Nanobody mutations at a helical surface of 4-oxalocrotonate tautomerase

The starting design was a 119-residue nanobody (VHH), modelled against a mostly helical patch of 4-oxalocrotonate tautomerase from the Terrabacteria group. Nothing was measured in a lab: all structures and outcomes were computed predictions.

Target sequence: MSQFVVYGRRQVLAPLRAEFSVLLQDVAVAVLGLPPDKRFHRFVLMDAEDFPTPPHRSERYTIVEVMMFSGRTVATKKAFYAELFAGVEARLGIAPNDLEIHILETPRHDWGIRGKAGDDLALAYEIER

Starting nanobody: QWQLVESGGGLVQAGGSLRLSCTASGFTFRYYFLGWYRQTAGNEREWVAFILFVGTAKYADSVKGRFTISRDNAKNTVYLQMNSLKPEDTAVYYCAARELGYGSSRDYWGQGTPVTVSS

Predicted structure:
């Protein structure tokens, strides 16, 4: 299970969000092994006064937040960063200095999914097998 | 206009090796997911391998450990090194490039290069 939130300036991110979502899904499927038919993306479009940024970032400053189950290796996470930085710069014109990527991993029992705790869902499945 | 041209196919004995190449003209490989697919007569094309922008590679289970995909962006070329070939690897091999940001509607295909693995 993975959830993605992209934060950025409205004027920059709004025209890019469709392409951003496709790119993000493609990299996540390829590198993180996500199901290709599951896309849980949210875009938070902010006006300038809602998104103050440090002086050494441009108006294209963008944050990608990924919430997912624990268990990917460090190498997999680093590959995800590298591929996403390269793809976002190449196709969307957001330089690496303007992109930040945060992975928030949690154990399955910290997730409520389709009416069950994440670890209760797995336990129920094993009992029925 | 753009073109993808595969080369390096041919006849090889089981257990042998081949290296396929695919060269682009009219566009720059740097911005694309690159992949190899194969097709036997009467069947759908099956995915073999792909490689992302900075070299992350993934493989179909049937070829893991035997095939290696790589890319040389300076030469606009993607390679498929095929080792320990089996008769089941006999197919026409296609390279493909996907332009990110446009989804699957912008997939580009080469003409194919036949590979025959004799038993």
């Amino acid at each position: 299970m993975s959830q993605f939130v992209v934060y950025g300036r409205r004027q920059v991110l709004a025209p890019l969000r469709a392409e951003f979502s496709v790119l993000l899904q493609d990299v996540a499927v390829a590198v993180l092994g996500l199901p290709p038919d599951k896309r849980f993306h949210r875009f938070v479009l902010m006006d300038a006064e809602d998104f103050p940024t440090p002086p050494h970032r441009s108006e294209r400053y963008t944050i990608v937040e990924v919430m997912m189950f624990s268990g990917r290796t460090v190498a997999t996470k680093k590959a995800f960063y590298a591929e996403l930085f390269a793809g976002v710069e190449a196709r969307l014109g957001i330089a690496p200095n303007d992109l930040e990527i945060h992975i928030l991993e949690t154990p399955r029992h910290d997730w409520g999914i389709r009416g069950k705790a994440g670890d209760d869902l797995a336990l129920a499945y094993e009992i029925e097998r | 206009q753009w073109q993808l041209v595969e080369s390096g196919g041919g006849l090889v004995q089981a257990g042998g090796s081949l290296r396929l190449s695919c060269t682009a003209s009219g566009f720059t490989f740097r911005y694309y997911f690159l992949g190899w697919y194969r097709q036997t007569a009467g069947n759908e094309r099956e995915w073999v391998a792909f490689i992302l922008f900075v070299g992350t590679a993934k493989y179909a289970d049937s070829v893991k450990g035997r095939f290696t995909i790589s890319r040389d962006n300076a030469k606009n070329t993607v390679y498929l090194q095929m080792n320990s070939l089996k008769p089941e690897d006999t197919a026409v091999y296609y390279c493909a490039a996907r332009e990110l940001g446009y989804g699957s509607s912008r997939d580009y295909w080469g003409q194919g290069t036949p590979v025959t693995v004799s038993s």

Numbering runs sequentially along each chain and follows no antibody scheme. CDR2 made much of the interface. Its Phe50 and Leu52 rested on target Ala30, Phe53 lay against target Leu23, Ala86 and Gly87, and Val54 covered target Ala82. The loop also gathered around target Glu83, hydrogen bonding to it through the backbone from Phe53 to Thr56. In CDR1, Tyr31 met target Ala90 and Phe33 met target Asp26. In CDR3, Glu99 formed a salt bridge with target Arg91, while Leu100 touched target Leu23, Asp26 and Arg91. Each round made one mutation in the incumbent, the best design up to that point.

Round 1. Valine in place of Phe33, in CDR1, left predicted binding about the same. The ring had rested on target Asp26, whereas valine only grazed Asp26 and Arg91. Elsewhere, binder Tyr102 gained a backbone hydrogen bond to target Arg39. Either the ring contributed little or the new bond made up for it. Phe33 stayed.

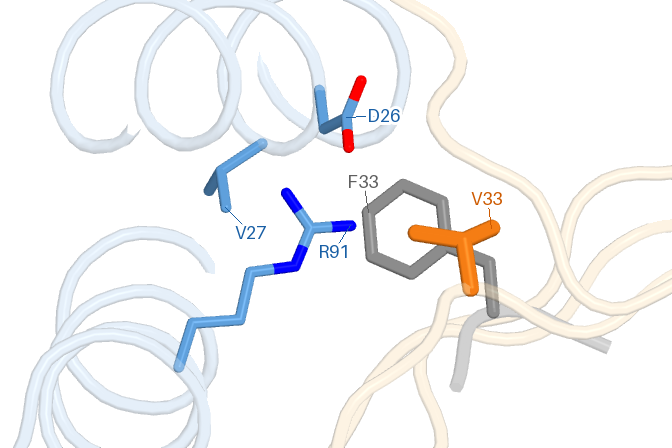
Valine (orange) in place of Phe33 (gray), with target Asp26, Val27 and Arg91 in blue. Here and below, any dashes link polar atoms that lie close in one sampled model; the text follows the consensus of the predictions, so the two can differ.

Round 2. With tyrosine in place of Leu52, in CDR2, predicted binding was far weaker. Leucine had fitted between target Ala30 and Glu83, and the variant had no reliable pose from which to read new contacts. A longer, rigid ring with a polar tip may have been too much for that space. The incumbent kept its leucine.

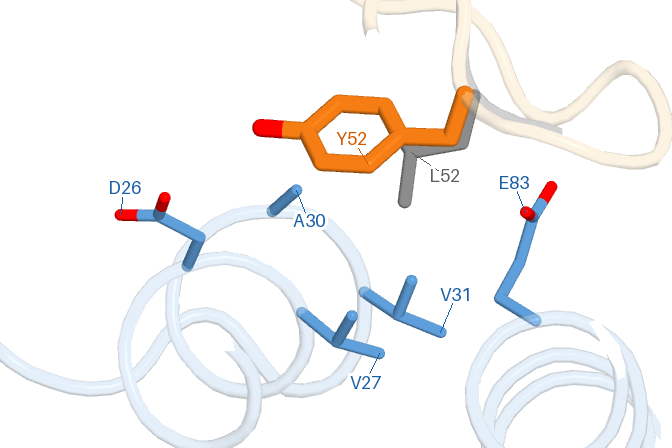
Tyrosine in place of Leu52, shown with target Ala30, Val31 and Glu83.

Round 3. Arginine in place of Phe53, the next CDR2 residue, lowered predicted affinity sharply and was dropped. Phenylalanine had covered target Leu23, Ala86 and Gly87, while the arginine variant could not be placed with confidence. Those target residues offer a charged group little in return for shedding its water, which probably counted against it.

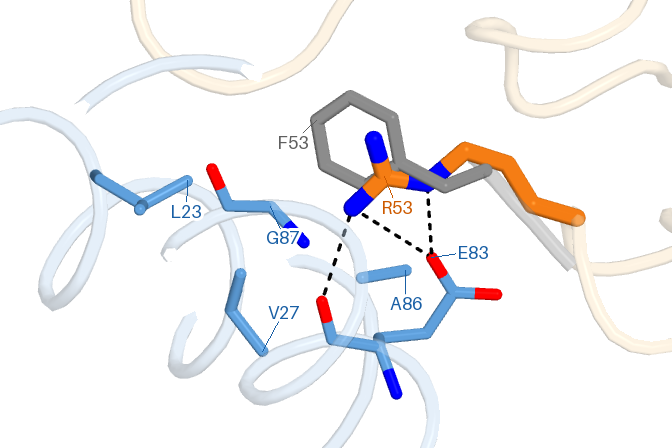
Arginine in place of Phe53, with target Leu23, Glu83, Ala86 and Gly87.

Round 4. Alanine in place of Tyr31, in CDR1, made predicted binding much stronger. Alanine kept the contact with target Ala90 and added a backbone hydrogen bond to target Arg91. Binder Arg30 also settled onto Ala90 and binder Tyr102 onto target Val22, although binder Phe50 lost its packing against target Ala30. Removing the bulky ring plausibly let the CDR1 backbone approach the helix more closely. This variant became the incumbent.

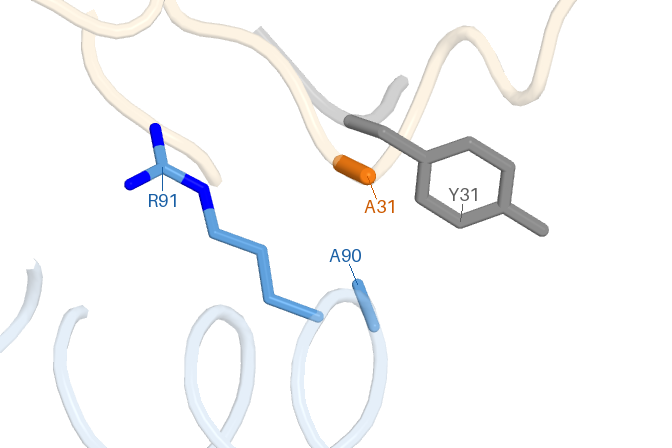
Alanine in place of Tyr31, with target Ala90 and Arg91.

Round 5. Valine in place of the new Ala31 gave lower predicted affinity. Both the contact with target Ala90 and the backbone hydrogen bond to target Arg91 survived, so the contacts did not explain the loss. Since alanine outranked both valine and tyrosine, a preference for a small side chain seemed likely. Ala31 was retained.

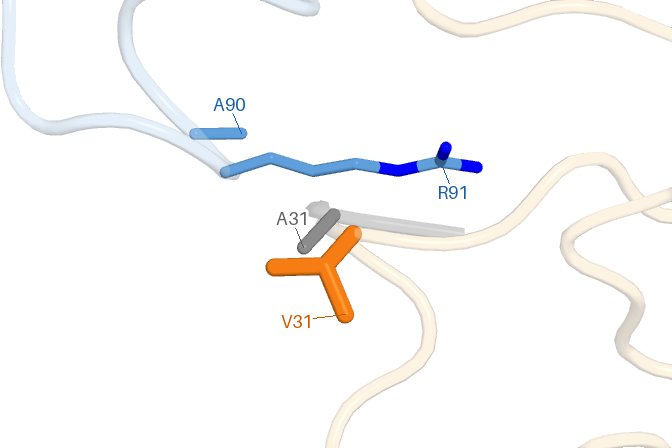
Valine in place of Ala31, alongside target Ala90 and Arg91.

Round 6. Putting arginine in place of Leu52 weakened predicted binding greatly, and the incumbent stood. Leucine's packing against target Ala30 and Glu83 gave way to no dependable pose. A positive charge near a glutamate can look attractive, but Glu83 already had hydrogen-bond partners in CDR2, and a long charged side chain may have crowded that arrangement.

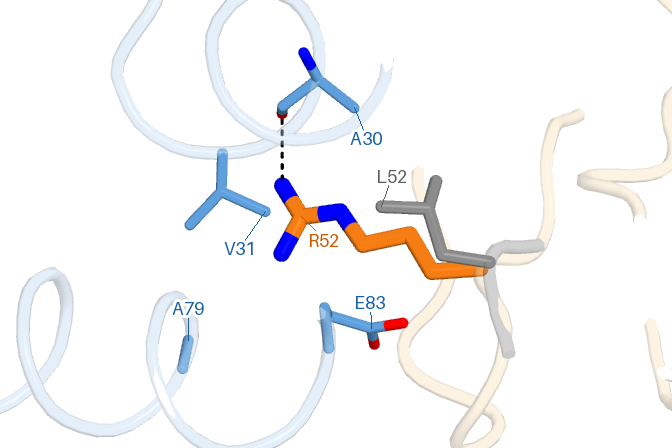
Arginine in place of Leu52, with target Ala30, Val31, Ala79 and Glu83.

Round 7. Tryptophan in place of Phe53 brought much lower predicted affinity. In the incumbent, phenylalanine touched target Leu23, Ala86, Gly87 and Arg91, with its backbone bonded to Glu83. Tryptophan kept only Ala86 and Gly87, and the pose shifted. Binder Phe50 regained target Ala30, but binder Ala31 lost its hold on target Ala90 and Arg91, and binder Glu99 stopped packing against Arg91. The larger ring apparently levered the nanobody out of position, and it was not kept.

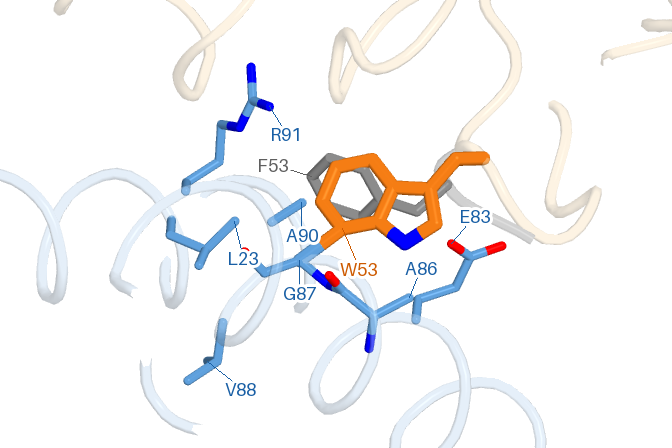
Tryptophan in place of Phe53, with target Leu23, Ala86, Gly87, Ala90 and Arg91.

Round 8. With asparagine in place of Val54, in CDR2, predicted affinity fell steeply. Valine had lain against target Ala82 and Glu83 and made a backbone hydrogen bond to the latter. The variant's pose was too uncertain to interpret. Asparagine is close to valine in size, so its polar amide was the likelier problem beside an alanine's methyl group. Val54 remained.

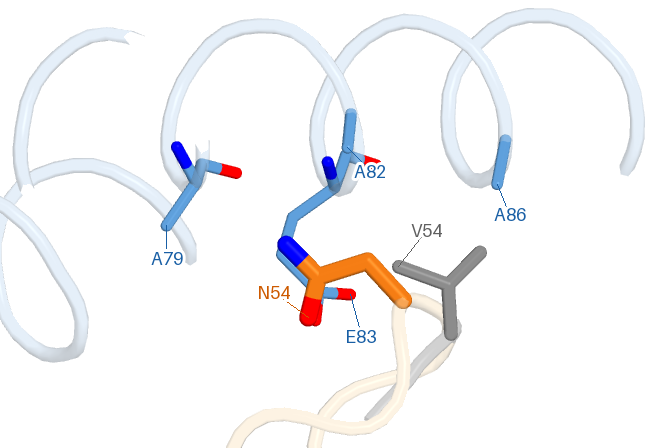
Asparagine in place of Val54, laid onto the earlier design's pose, with target Ala79, Ala82, Glu83 and Ala86.

Round 9. Phenylalanine in place of Leu52 made predicted binding weaker. The ring still reached target Ala30 but gave up leucine's contact with Glu83. In CDR3, Glu99 also lost its packing against target Arg91, as did Tyr102 against target Val22. Hydrophobicity alone seemed insufficient here, with leucine's smaller, branched shape fitting better. The incumbent was unchanged.

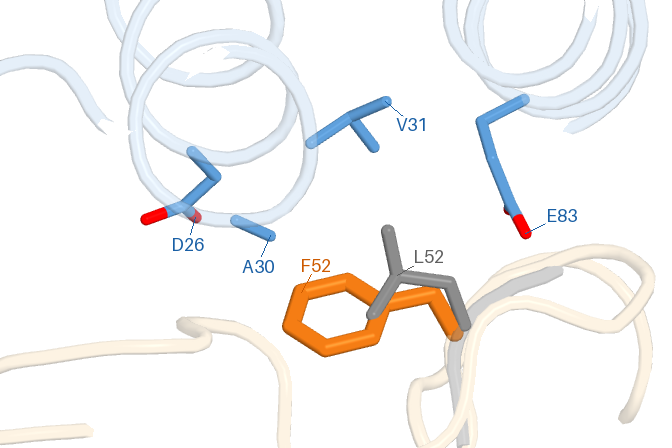
Phenylalanine in place of Leu52, with target Asp26, Ala30, Val31 and Glu83.

Round 10. Asparagine in place of Phe53 resulted in far weaker predicted binding and was set aside. No trustworthy pose emerged for comparison. A short polar side chain presumably could not replace the broad ring that had stretched from target Leu23 across Ala86 and Gly87 to Arg91.

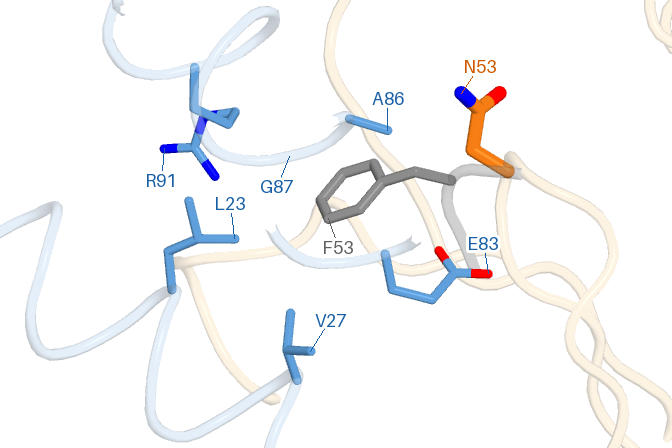
Asparagine in place of Phe53, with target Leu23, Ala86, Gly87 and Arg91.

Round 11. Phenylalanine in place of Leu100, in CDR3, made no appreciable difference to predicted affinity. Although well engaged in the starting design, the leucine only brushed target Asp26 in the incumbent. The variant made a backbone hydrogen bond to Asp26, but its ring found no packing partner, suggesting that this side chain mattered little by then. Leu100 stayed.

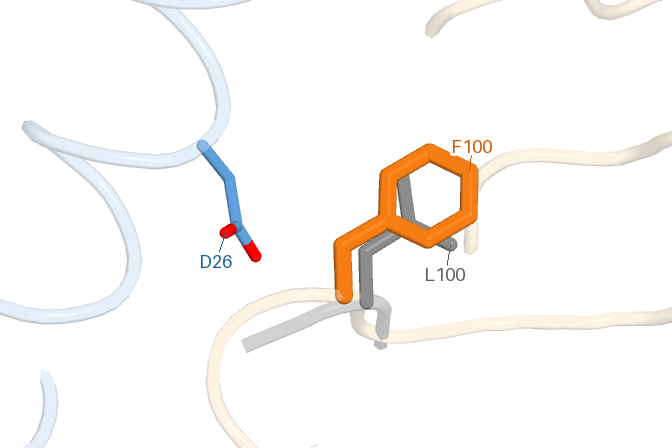
Phenylalanine in place of Leu100, shown with target Asp26.

Round 12. With arginine in place of Gly101, also in CDR3, predicted binding was essentially unchanged. Glycine's backbone hydrogen bond to target Asp26 disappeared, and arginine merely skimmed Asp26 and Ala30 without forming a salt bridge. Binder Thr56 picked up target Val31, and binder Glu99 traded packing against target Arg91 for a backbone hydrogen bond. Meanwhile, binder Val54 lost target Ala82 and binder Tyr102 lost target Val22. Gains and losses may have cancelled, and the mutation was not carried forward.

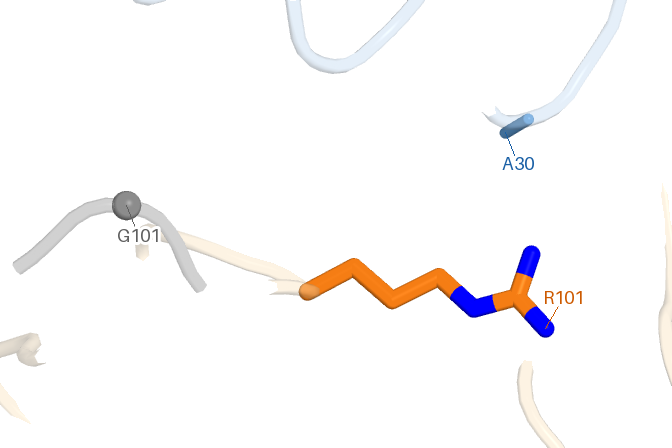
Arginine in place of Gly101, with target Ala30 and the old binder laid onto the new pose.

Round 13. Leucine in place of Phe53 left predicted affinity far lower. It preserved the backbone bond to target Glu83 and the contact with Ala86, but no longer covered Leu23, Gly87 or Arg91. Binder Leu100 gained target Val22, while binder Glu99 lost its packing against Arg91 and binder Gly101 its bond to target Asp26. Leucine was suitably nonpolar but seemed to lack the ring's reach and flat face. Phe53 was kept.

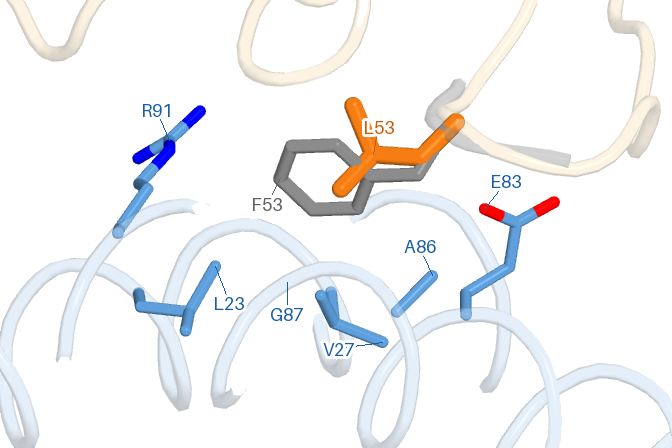
Leucine in place of Phe53, with target Leu23, Glu83, Ala86, Gly87 and Arg91.

Round 14. Leucine in place of Gly101 gave higher predicted affinity. Unlike arginine, it kept the backbone hydrogen bond to target Asp26, and it packed against that residue too. Binder Thr56 gained target Val31, binder Tyr102 moved from target Val22 to Val29, and binder Glu99 exchanged packing for a backbone bond to target Arg91. The Thr56 and Glu99 changes had also accompanied arginine, so the fuller contact with Asp26, perhaps helped by the repositioned Tyr102, was the likelier source of the gain. This variant, still carrying Ala31, became the incumbent.

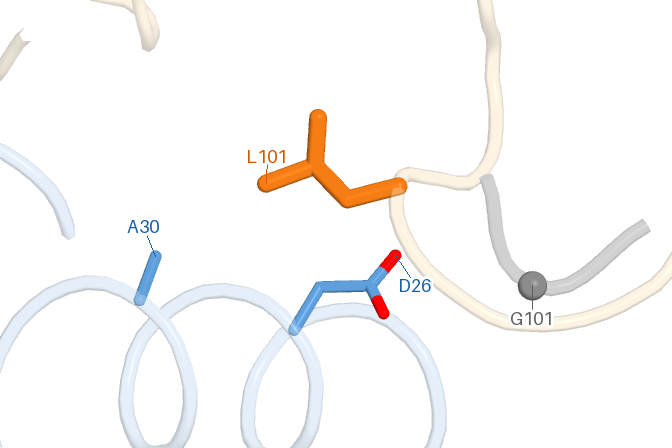
Leucine in place of Gly101, with target Asp26 and Ala30 and the old binder laid onto the new pose.

Round 15. With alanine in place of Val54, predicted affinity held about level. Alanine made the same contacts with target Ala82 and Glu83, including the backbone hydrogen bond. Binder Phe53 recovered a contact with target Ala86 that the incumbent lacked, while binder Thr56 lost target Val31. A methyl group appeared sufficient here, but it offered no advantage and Val54 stayed.

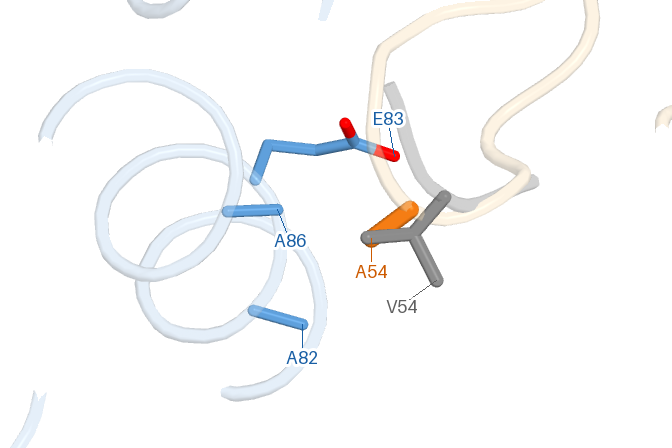
Alanine in place of Val54, with target Ala82, Glu83 and Ala86.

Round 16. Aspartate in place of Val54 made predicted binding much weaker. Valine had sat against target Ala82 and Glu83, whereas this variant found no convincing pose. Repulsion from Glu83 may have contributed, but neutral asparagine had also fared badly and alanine had been tolerated, so polarity was the simpler shared explanation. The mutation was discarded.

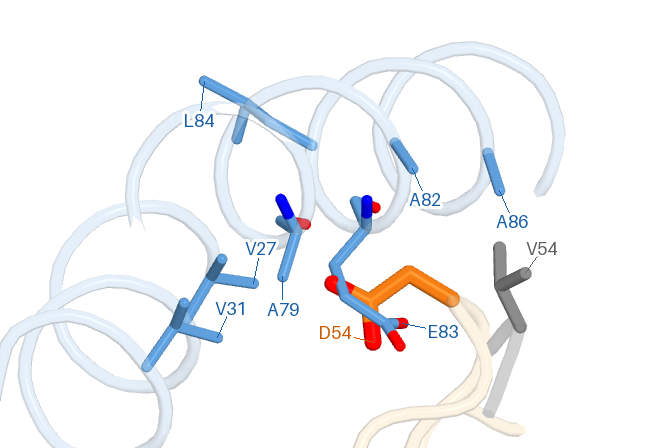
Aspartate in place of Val54, laid onto the earlier design's pose, with target Ala79, Ala82, Glu83 and Ala86.

Round 17. Leucine in place of Phe50, in CDR2, produced much the same predicted binding. The incumbent's ring made only glancing contact with target Ala30, and leucine had no consistent contact with the target. The position seemed peripheral, in keeping with its loss of packing in round 4. The incumbent kept Phe50.

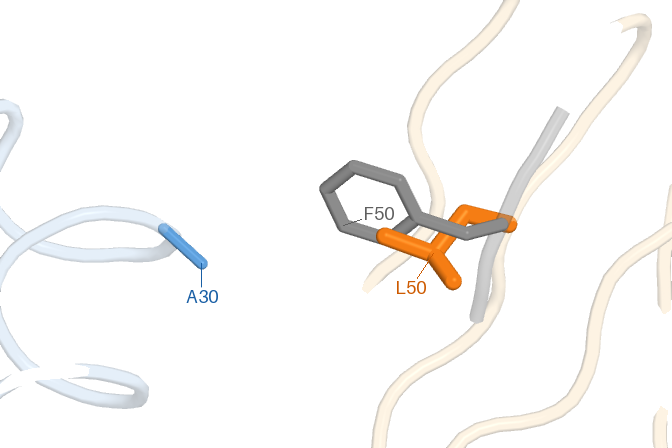
Leucine in place of Phe50, shown with target Ala30.

The best design overall was the one from round 14, with alanine in place of Tyr31 and leucine in place of Gly101. Its predicted binding was far stronger than that of the starting design, and its interface was modelled with confidence.

Final nanobody: QWQLVESGGGLVQAGGSLRLSCTASGFTFRAYFLGWYRQTAGNEREWVAFILFVGTAKYADSVKGRFTISRDNAKNTVYLQMNSLKPEDTAVYYCAARELLYGSSRDYWGQGTPVTVSS

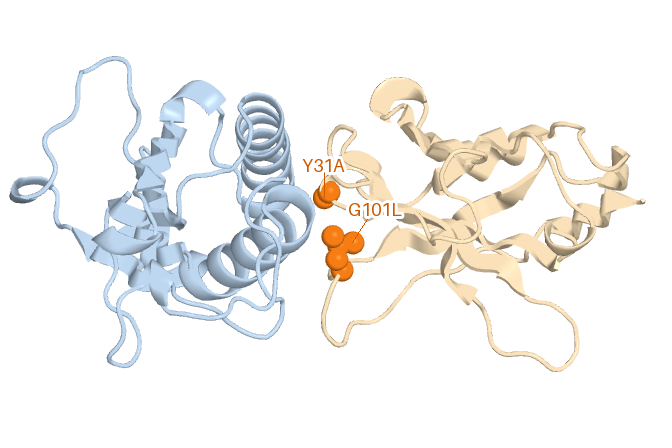
The whole final complex, with the target pale blue, the binder pale orange and the changed side chains, Ala31 and Leu101, as orange spheres.

For this target, the predictions favored a CDR2 loop that surrounded target Glu83 with hydrogen bonds, from the backbone of residues 53 to 56 and the Thr56 side chain, and laid well-fitted nonpolar groups on the neighboring helical surface. Binder position 53 did best with phenylalanine over target Leu23, Gly87 and Arg91, since larger, smaller, polar and charged replacements all had far lower predicted affinity. Position 52 preferred leucine to either aromatic residue tried or to arginine, and position 54 suited a small nonpolar side chain, valine or alanine.

Around that core, the predictions favored a small residue at binder position 31, with its backbone bonded to target Arg91, and a leucine at 101 that packed against target Asp26 while keeping its backbone bond. Binder positions 33, 50 and 100 looked more forgiving, though each saw only one substitution. The changes to avoid were extra bulk at 31 or 52, loss of the phenylalanine at 53, and polar or charged side chains at 52 to 54, even with a target glutamate close by.